# Designing a minibinder against RbcX

The target, the chaperonin family protein RbcX from an unclassified Chamaesiphon: MDRKQIAKATTKVISSYLTYQAVQTVLAQLNETNPRLALWLRSFSGRSILQDGEVYLLALLTENQELAFRIMAVREYLVEEIMDDLPEMVFHDIKHKNSQHRKQQLEKLSQLSITEPNSNLEPLSE

The starting binder, 72 residues long: SNEIKVILKRMRKLIKKVAKSDPELAKKLEAVVKAFEEEYEKNDDDDDEELVEILEKLLEFVKEVLRKHKDQ

Backbone model:
């Protein structure tokens, strides 16, 4: 599995989990306000969401656009909550170390391209 | 030291804790981490911005899953 595939797999796991959680949140709300719609949504939604949340949302958009947009909004809230829960000191330390690595690598590549500035000479493979 | 190796070791430990409450999610996380380990061993490059960014996002996600488990 190459790096693009790893990135896609990682994003897919995260988004699919958050989509499943958003569906459970909406189901709980509908059980209170519209039980018939909750039954329909429960029958349309299963643990297969965990395999690919985006495929699930595309299918739901075809059947009930309003519910799909509602689930998208709830999963966006859940994403923001995850980012807000990290200790800032750890987050800043990781960012600082990454910035140092990027800066050092960029300086190294700039020295290699000093003889040909602004030609199409870029770092190999990004 | 090798930051990616340290993060991957920590990630495996945290995923074991996820497995106690959500074994299906833990299996998916283990598969992603295994793919990271294999790619990292092929190209032993700690300066890979793409891998580091992906790994940081995954670590953030796993920590949040565990935090929510503790609150339940």

The site includes a helical stretch of the target from R3 to Q21, the region from R47 to Q51, and a helix and loop segment from I82 to V90. The binder faces it mainly with its second and third helices. All structures and effects on binding described here are inferred by computation, not observed.

## 1. Position 35

What does A to D at position 35 do to the starting design? Predicted affinity falls. Binder A35, in helix 2, rests against target M1 and I6, whereas the variant cannot be placed reliably on the target. A charge beside these nonpolar residues may be costly in this design, which remains the running best.

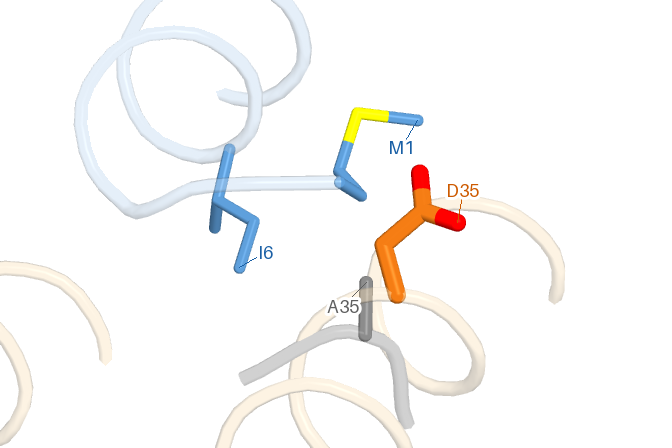
A to D at position 35 beside target M1 and I6, with the old side chain gray, the new one orange and target residues blue. In every panel, a dashed line is a polar contact in that particular model; only those that persist from model to model count as bonds in the text.

## 2. Position 25

How does L to H at position 25 fare? Predicted binding is weaker. Binder L25, in helix 2, lies against target Y17, and with histidine the binding arrangement becomes uncertain. The more polar ring is probably a poorer partner for the tyrosine, so leucine stays.

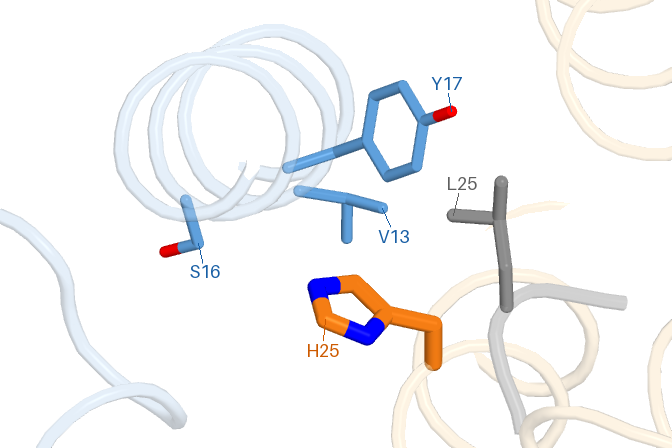
L to H at position 25, with target V13, S16 and Y17.

## 3. Position 43

What follows from N to A at position 43? Predicted affinity holds steady. Both side chains only graze target R3 from helix 2, suggesting that the amide contributes little. Elsewhere, binder E64 shifts from target I82 to M83. The mutation is not kept.

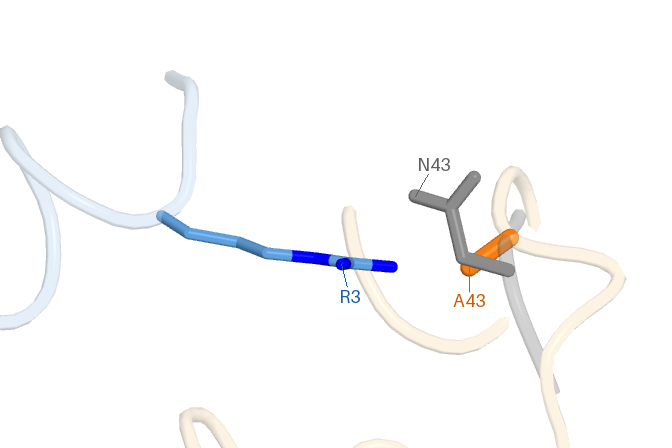
N to A at position 43, with target R3.

## 4. Position 53

What is the effect of E to W at position 53? The variant scores level with the running best. Binder E53, in helix 3, has no consistent partner, while tryptophan reaches target P87 and M89. Binder D48 meanwhile loses its packing against target R3. The added nonpolar contact brings no net predicted gain, and glutamate stays.

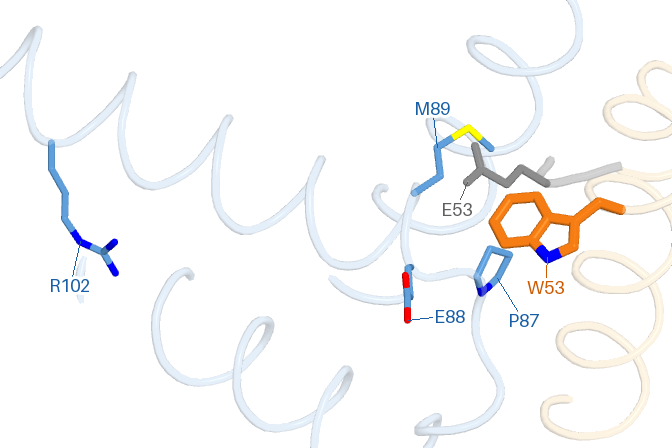
E to W at position 53, with target P87, E88, M89 and R102.

## 5. Position 32

How does V to D at position 32 compare? It is predicted to weaken binding sharply. Binder V32, in helix 2, sits against target A9, and the variant has no dependable placement. Burying a carboxylate there would strip away its water without supplying a countercharge, a likely reason to keep this position nonpolar. The mutation is dropped.

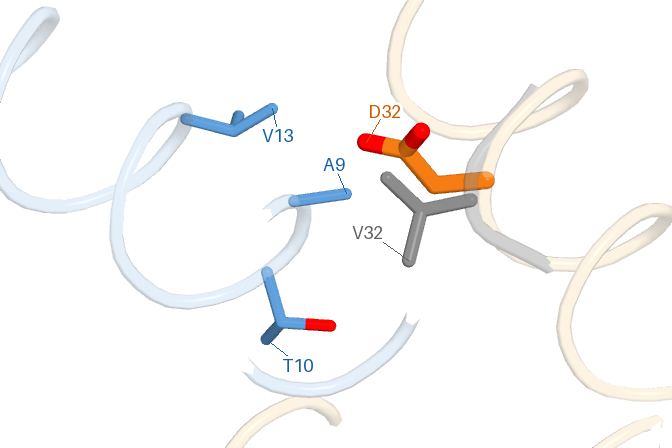
V to D at position 32, with the variant overlaid on the earlier design's pose beside target A9, T10 and V13.

## 6. Position 68

What comes of K to I at position 68? Predicted affinity rises. Binder K68, in helix 3, has no lasting contact, whereas isoleucine brushes target Y17, Q21 and I82. Binder H69 also gains a hydrogen bond to target Y17, although binder F36 and D48 lose packing against target I6 and R3, respectively. A nonpolar side chain may help this end of the helix settle. This variant becomes the running best.

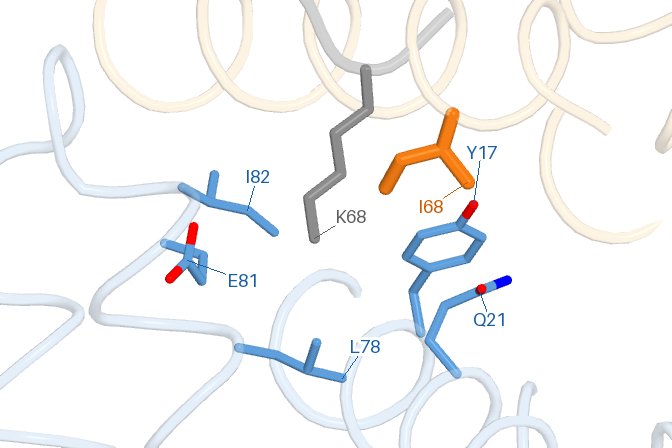
K to I at position 68, with target Y17, Q21, L78, E81 and I82.

## 7. Positions 32 and 64

What happens with V to I at position 32 and E to I at position 64? The variant is expected to be a stronger binder. Position 32 keeps target A9 and trades T10 for V13. Position 64, in helix 3, moves from target I82 to M83, D85 and L86. Among other shifts, binder R67 gains a salt bridge with target D85.

Both isoleucines plausibly suit their largely nonpolar surroundings, and losing the glutamate removes a negative charge near target D85. Their contributions cannot be separated, and both are carried forward.

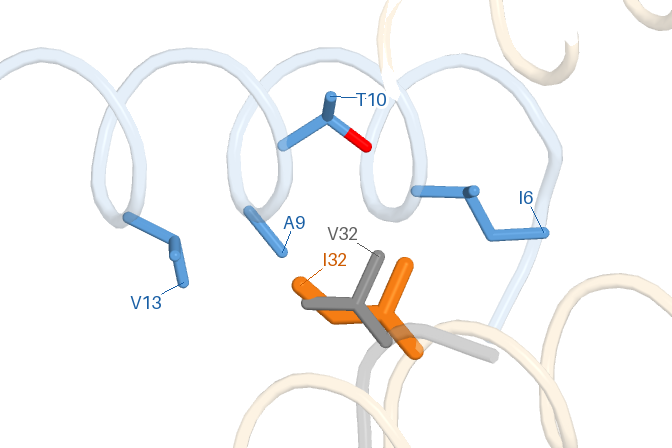
V to I at position 32, with target I6, A9, T10 and V13.

## 8. Positions 22 and 50

How do D to H at position 22 and E to I at position 50 perform together? Predicted binding is stronger. Binder position 22, in a loop, exchanges a salt bridge with target R47 for contact with Y20, perhaps benefiting from two rings meeting. Position 50, in helix 3, touches target R3 before and after. Binder E39 and D48 gain packing against that arginine, while binder R67 loses its salt bridge. Neither mutation can be credited alone, and both join the running best.

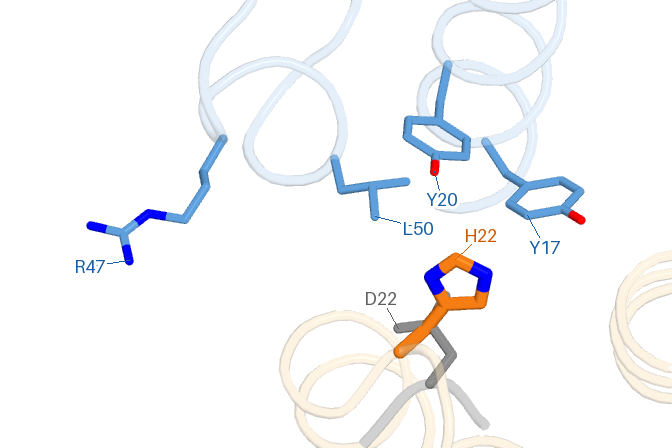
D to H at position 22, with target Y17, Y20, R47 and L50.

## 9. Position 35

What does A to D at position 35 do to the current running best? Predicted affinity is essentially unchanged. Aspartate meets target M1 and I6, just as alanine does. Since the same mutation scores below the starting design in variant 1, its cost seems to depend on context, and the mutations adopted since may hold the binder in place. Alanine stays.

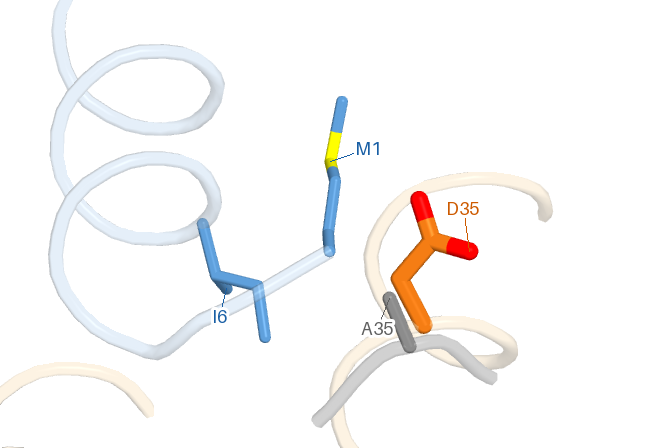
A to D at position 35, with target M1 and I6.

## 10. Position 39

How does E to Y at position 39 turn out? The variant scores about the same as the running best. Binder E39, in helix 2, contacts target D2, R3 and I6 and forms a salt bridge with R3. Tyrosine gives up D2 and replaces the salt bridge with a hydrogen bond, as nearby contacts rearrange. A negative charge therefore seems dispensable here, but the mutation is not adopted.

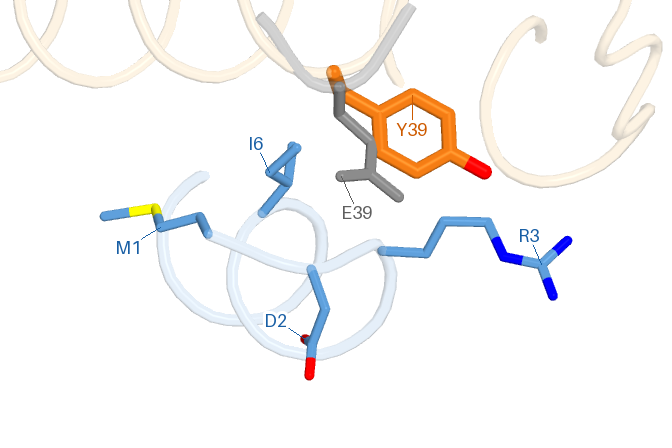
E to Y at position 39, with target M1, D2, R3 and I6.

## 11. Positions 50 and 51

What results from I to Q at position 50 with L to D at position 51? Predicted binding stays much as it is. Both original helix 3 residues lean on target R3. Glutamine loses that contact, while aspartate keeps it and adds a salt bridge. Binder D48 loses its own bridge to the arginine, so one acid appears to replace another. Neither mutation is kept.

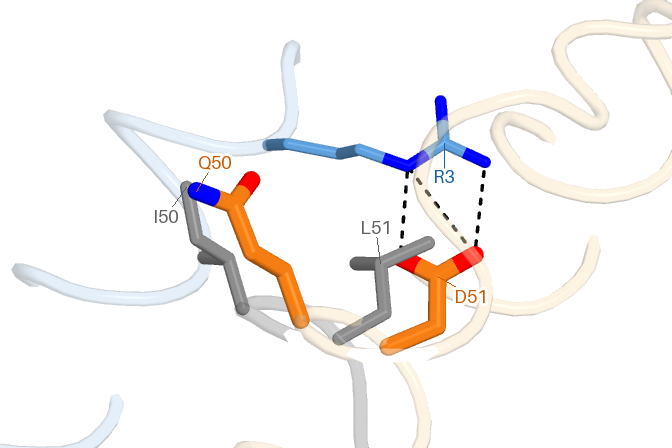
I to Q at position 50 and L to D at position 51, with target R3.

## 12. Position 36

What is the effect of F to Y at position 36? Predicted affinity hardly moves. Either ring only skims target I6 from helix 2, and the added hydroxyl finds no partner on the target. Phenylalanine remains.

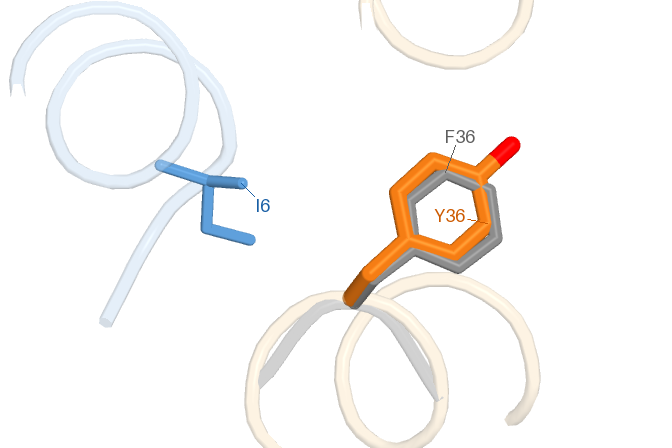
F to Y at position 36, with target I6.

## 13. Position 43

How does N to H at position 43 compare? It scores on a par with the running best. Where asparagine grazes target R3, histidine lies against it and forms a hydrogen bond. Binder K28 also gains a hydrogen bond to target Q51. These bonds may add little because they must compete with water. Asparagine stays.

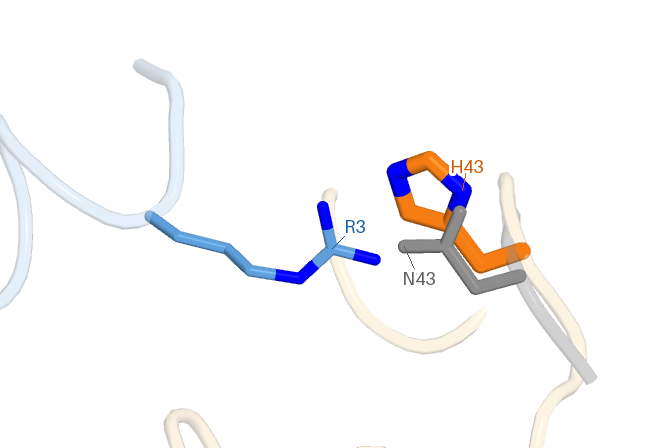
N to H at position 43, with target R3.

## 14. Position 61

What follows from F to I at position 61? Predicted affinity falls steeply. From helix 3, binder F61 spans target V13, I14, Y17 and M83, but isoleucine reaches only V13 and I14. Binder I64 also loses target M83, and binder R67 swaps a hydrogen bond to the target I82 backbone for a salt bridge with D85. The broad ring apparently fills a space that a smaller nonpolar side chain cannot, and it is retained.

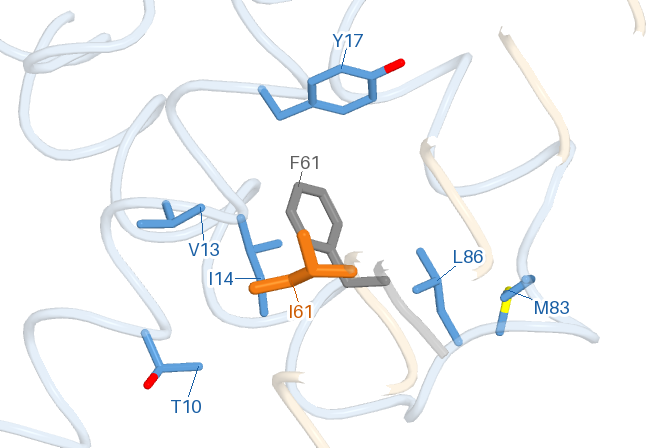
F to I at position 61, with target T10, V13, I14, Y17, M83 and L86.

## 15. Positions 39 and 67

How do E to D at position 39 and R to L at position 67 fare together? The variant is expected to be a much weaker binder. The shorter acid loses target D2 but keeps I6 and the salt bridge with R3. Leucine, in helix 3, cannot supply the arginine's hydrogen bond to the target I82 backbone and has no stable contact. That lost bond is a plausible cause, but neither mutation is tested alone. Both are discarded.

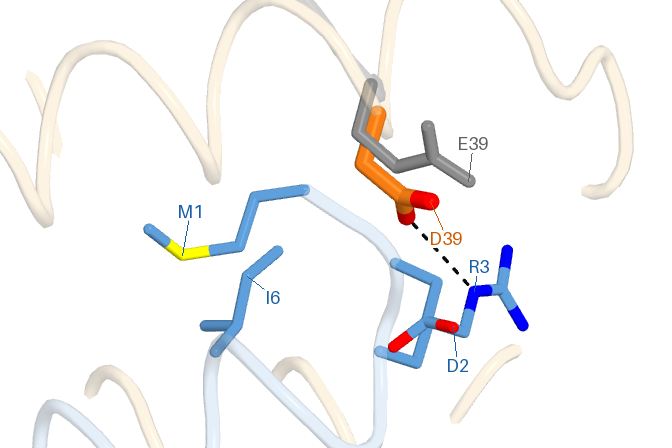
E to D at position 39, with target M1, D2, R3 and I6.

## 16. Position 50

What comes of I to F at position 50? Predicted binding is about as strong as before. The larger side chain keeps target R3 and adds A7, but binder E39 loses its salt bridge with target R3 and binder D48 its packing there. Gains and losses may cancel, and isoleucine stays.

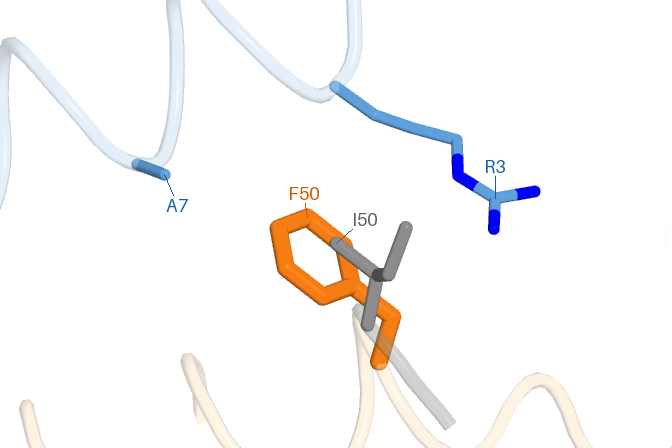
I to F at position 50, with target R3 and A7.

## 17. Positions 48 and 60

What happens with D to P at position 48 and E to K at position 60? The variant roughly ties with the running best. Proline, in a loop, gives up the contact and salt bridge with target R3, though the backbone of binder D47 gains a hydrogen bond to it. In helix 3, lysine removes a like-charge pairing with target D85, hydrogen bonds to its backbone and reaches target L86. Opposing effects could be hidden in the pair, which is not carried forward.

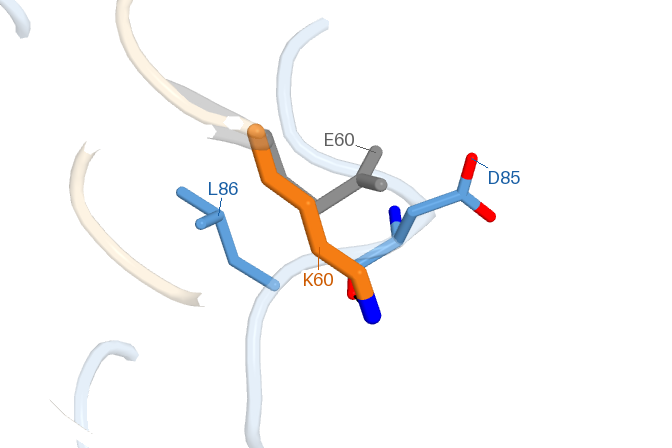
E to K at position 60, with target D85 and L86.

## 18. Position 57

How does K to T at position 57 perform? It is predicted to strengthen binding. Binder K57, in helix 3, touches target I14, P87 and V90, while threonine touches only P87. Binder E39 also loses packing against target R3. These contacts do not explain the gain, though removing a long, charged side chain from nonpolar surroundings might help. The mutation is kept.

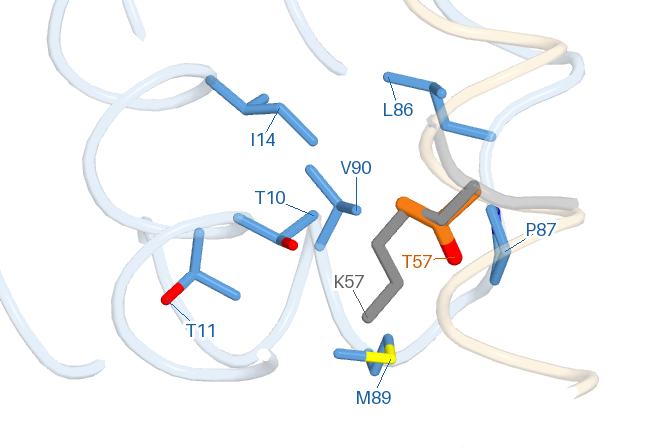
K to T at position 57, with target T10, T11, I14, L86, P87, M89 and V90.

## What this target wants

Variant 18 is the best design overall. It carries H22, I32, I50, T57, I64 and I68, and its predicted binding is far stronger than that of the starting design, with a confidently modelled interface.

Its sequence: SNEIKVILKRMRKLIKKVAKSHPELAKKLEAIVKAFEEEYEKNDDDDDEILVEILETLLEFVKIVLRIHKDQ

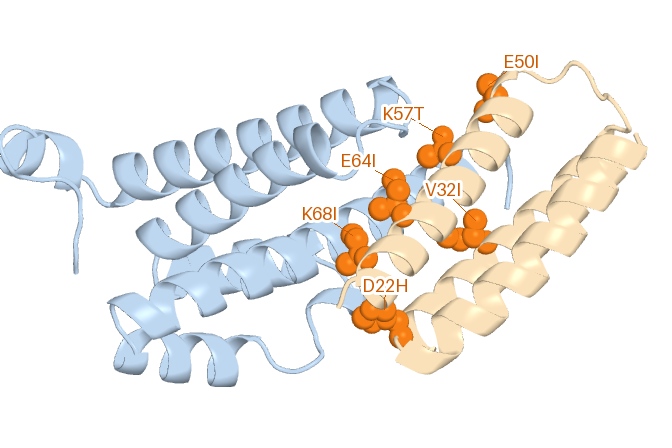
The final complex, with the target pale blue, the binder pale orange and side chains that differ from the start as orange spheres.

The predictions favor a nonpolar core against target A9, V13, I14 and Y17, with leucine at binder position 25, a branched nonpolar residue at 32 and a broad aromatic ring at 61. Toward target I82 to P87, they favor isoleucine at binder position 68 and threonine over lysine at 57. Binder I32, I64, H22 and I50 are supported only as members of pairs, and the backbone hydrogen bond made by binder R67 may be worth preserving.

Around target R3, several arrangements of polar and nonpolar partners score alike, and extra contacts from binder positions 43, 50 and 53 bring no predicted gain. The mutations to avoid are aspartate at 32, histidine at 25, isoleucine at 61, and aspartate at 39 combined with leucine at 67. Aspartate at 35 is tolerated only in the improved design, and offers no predicted benefit there.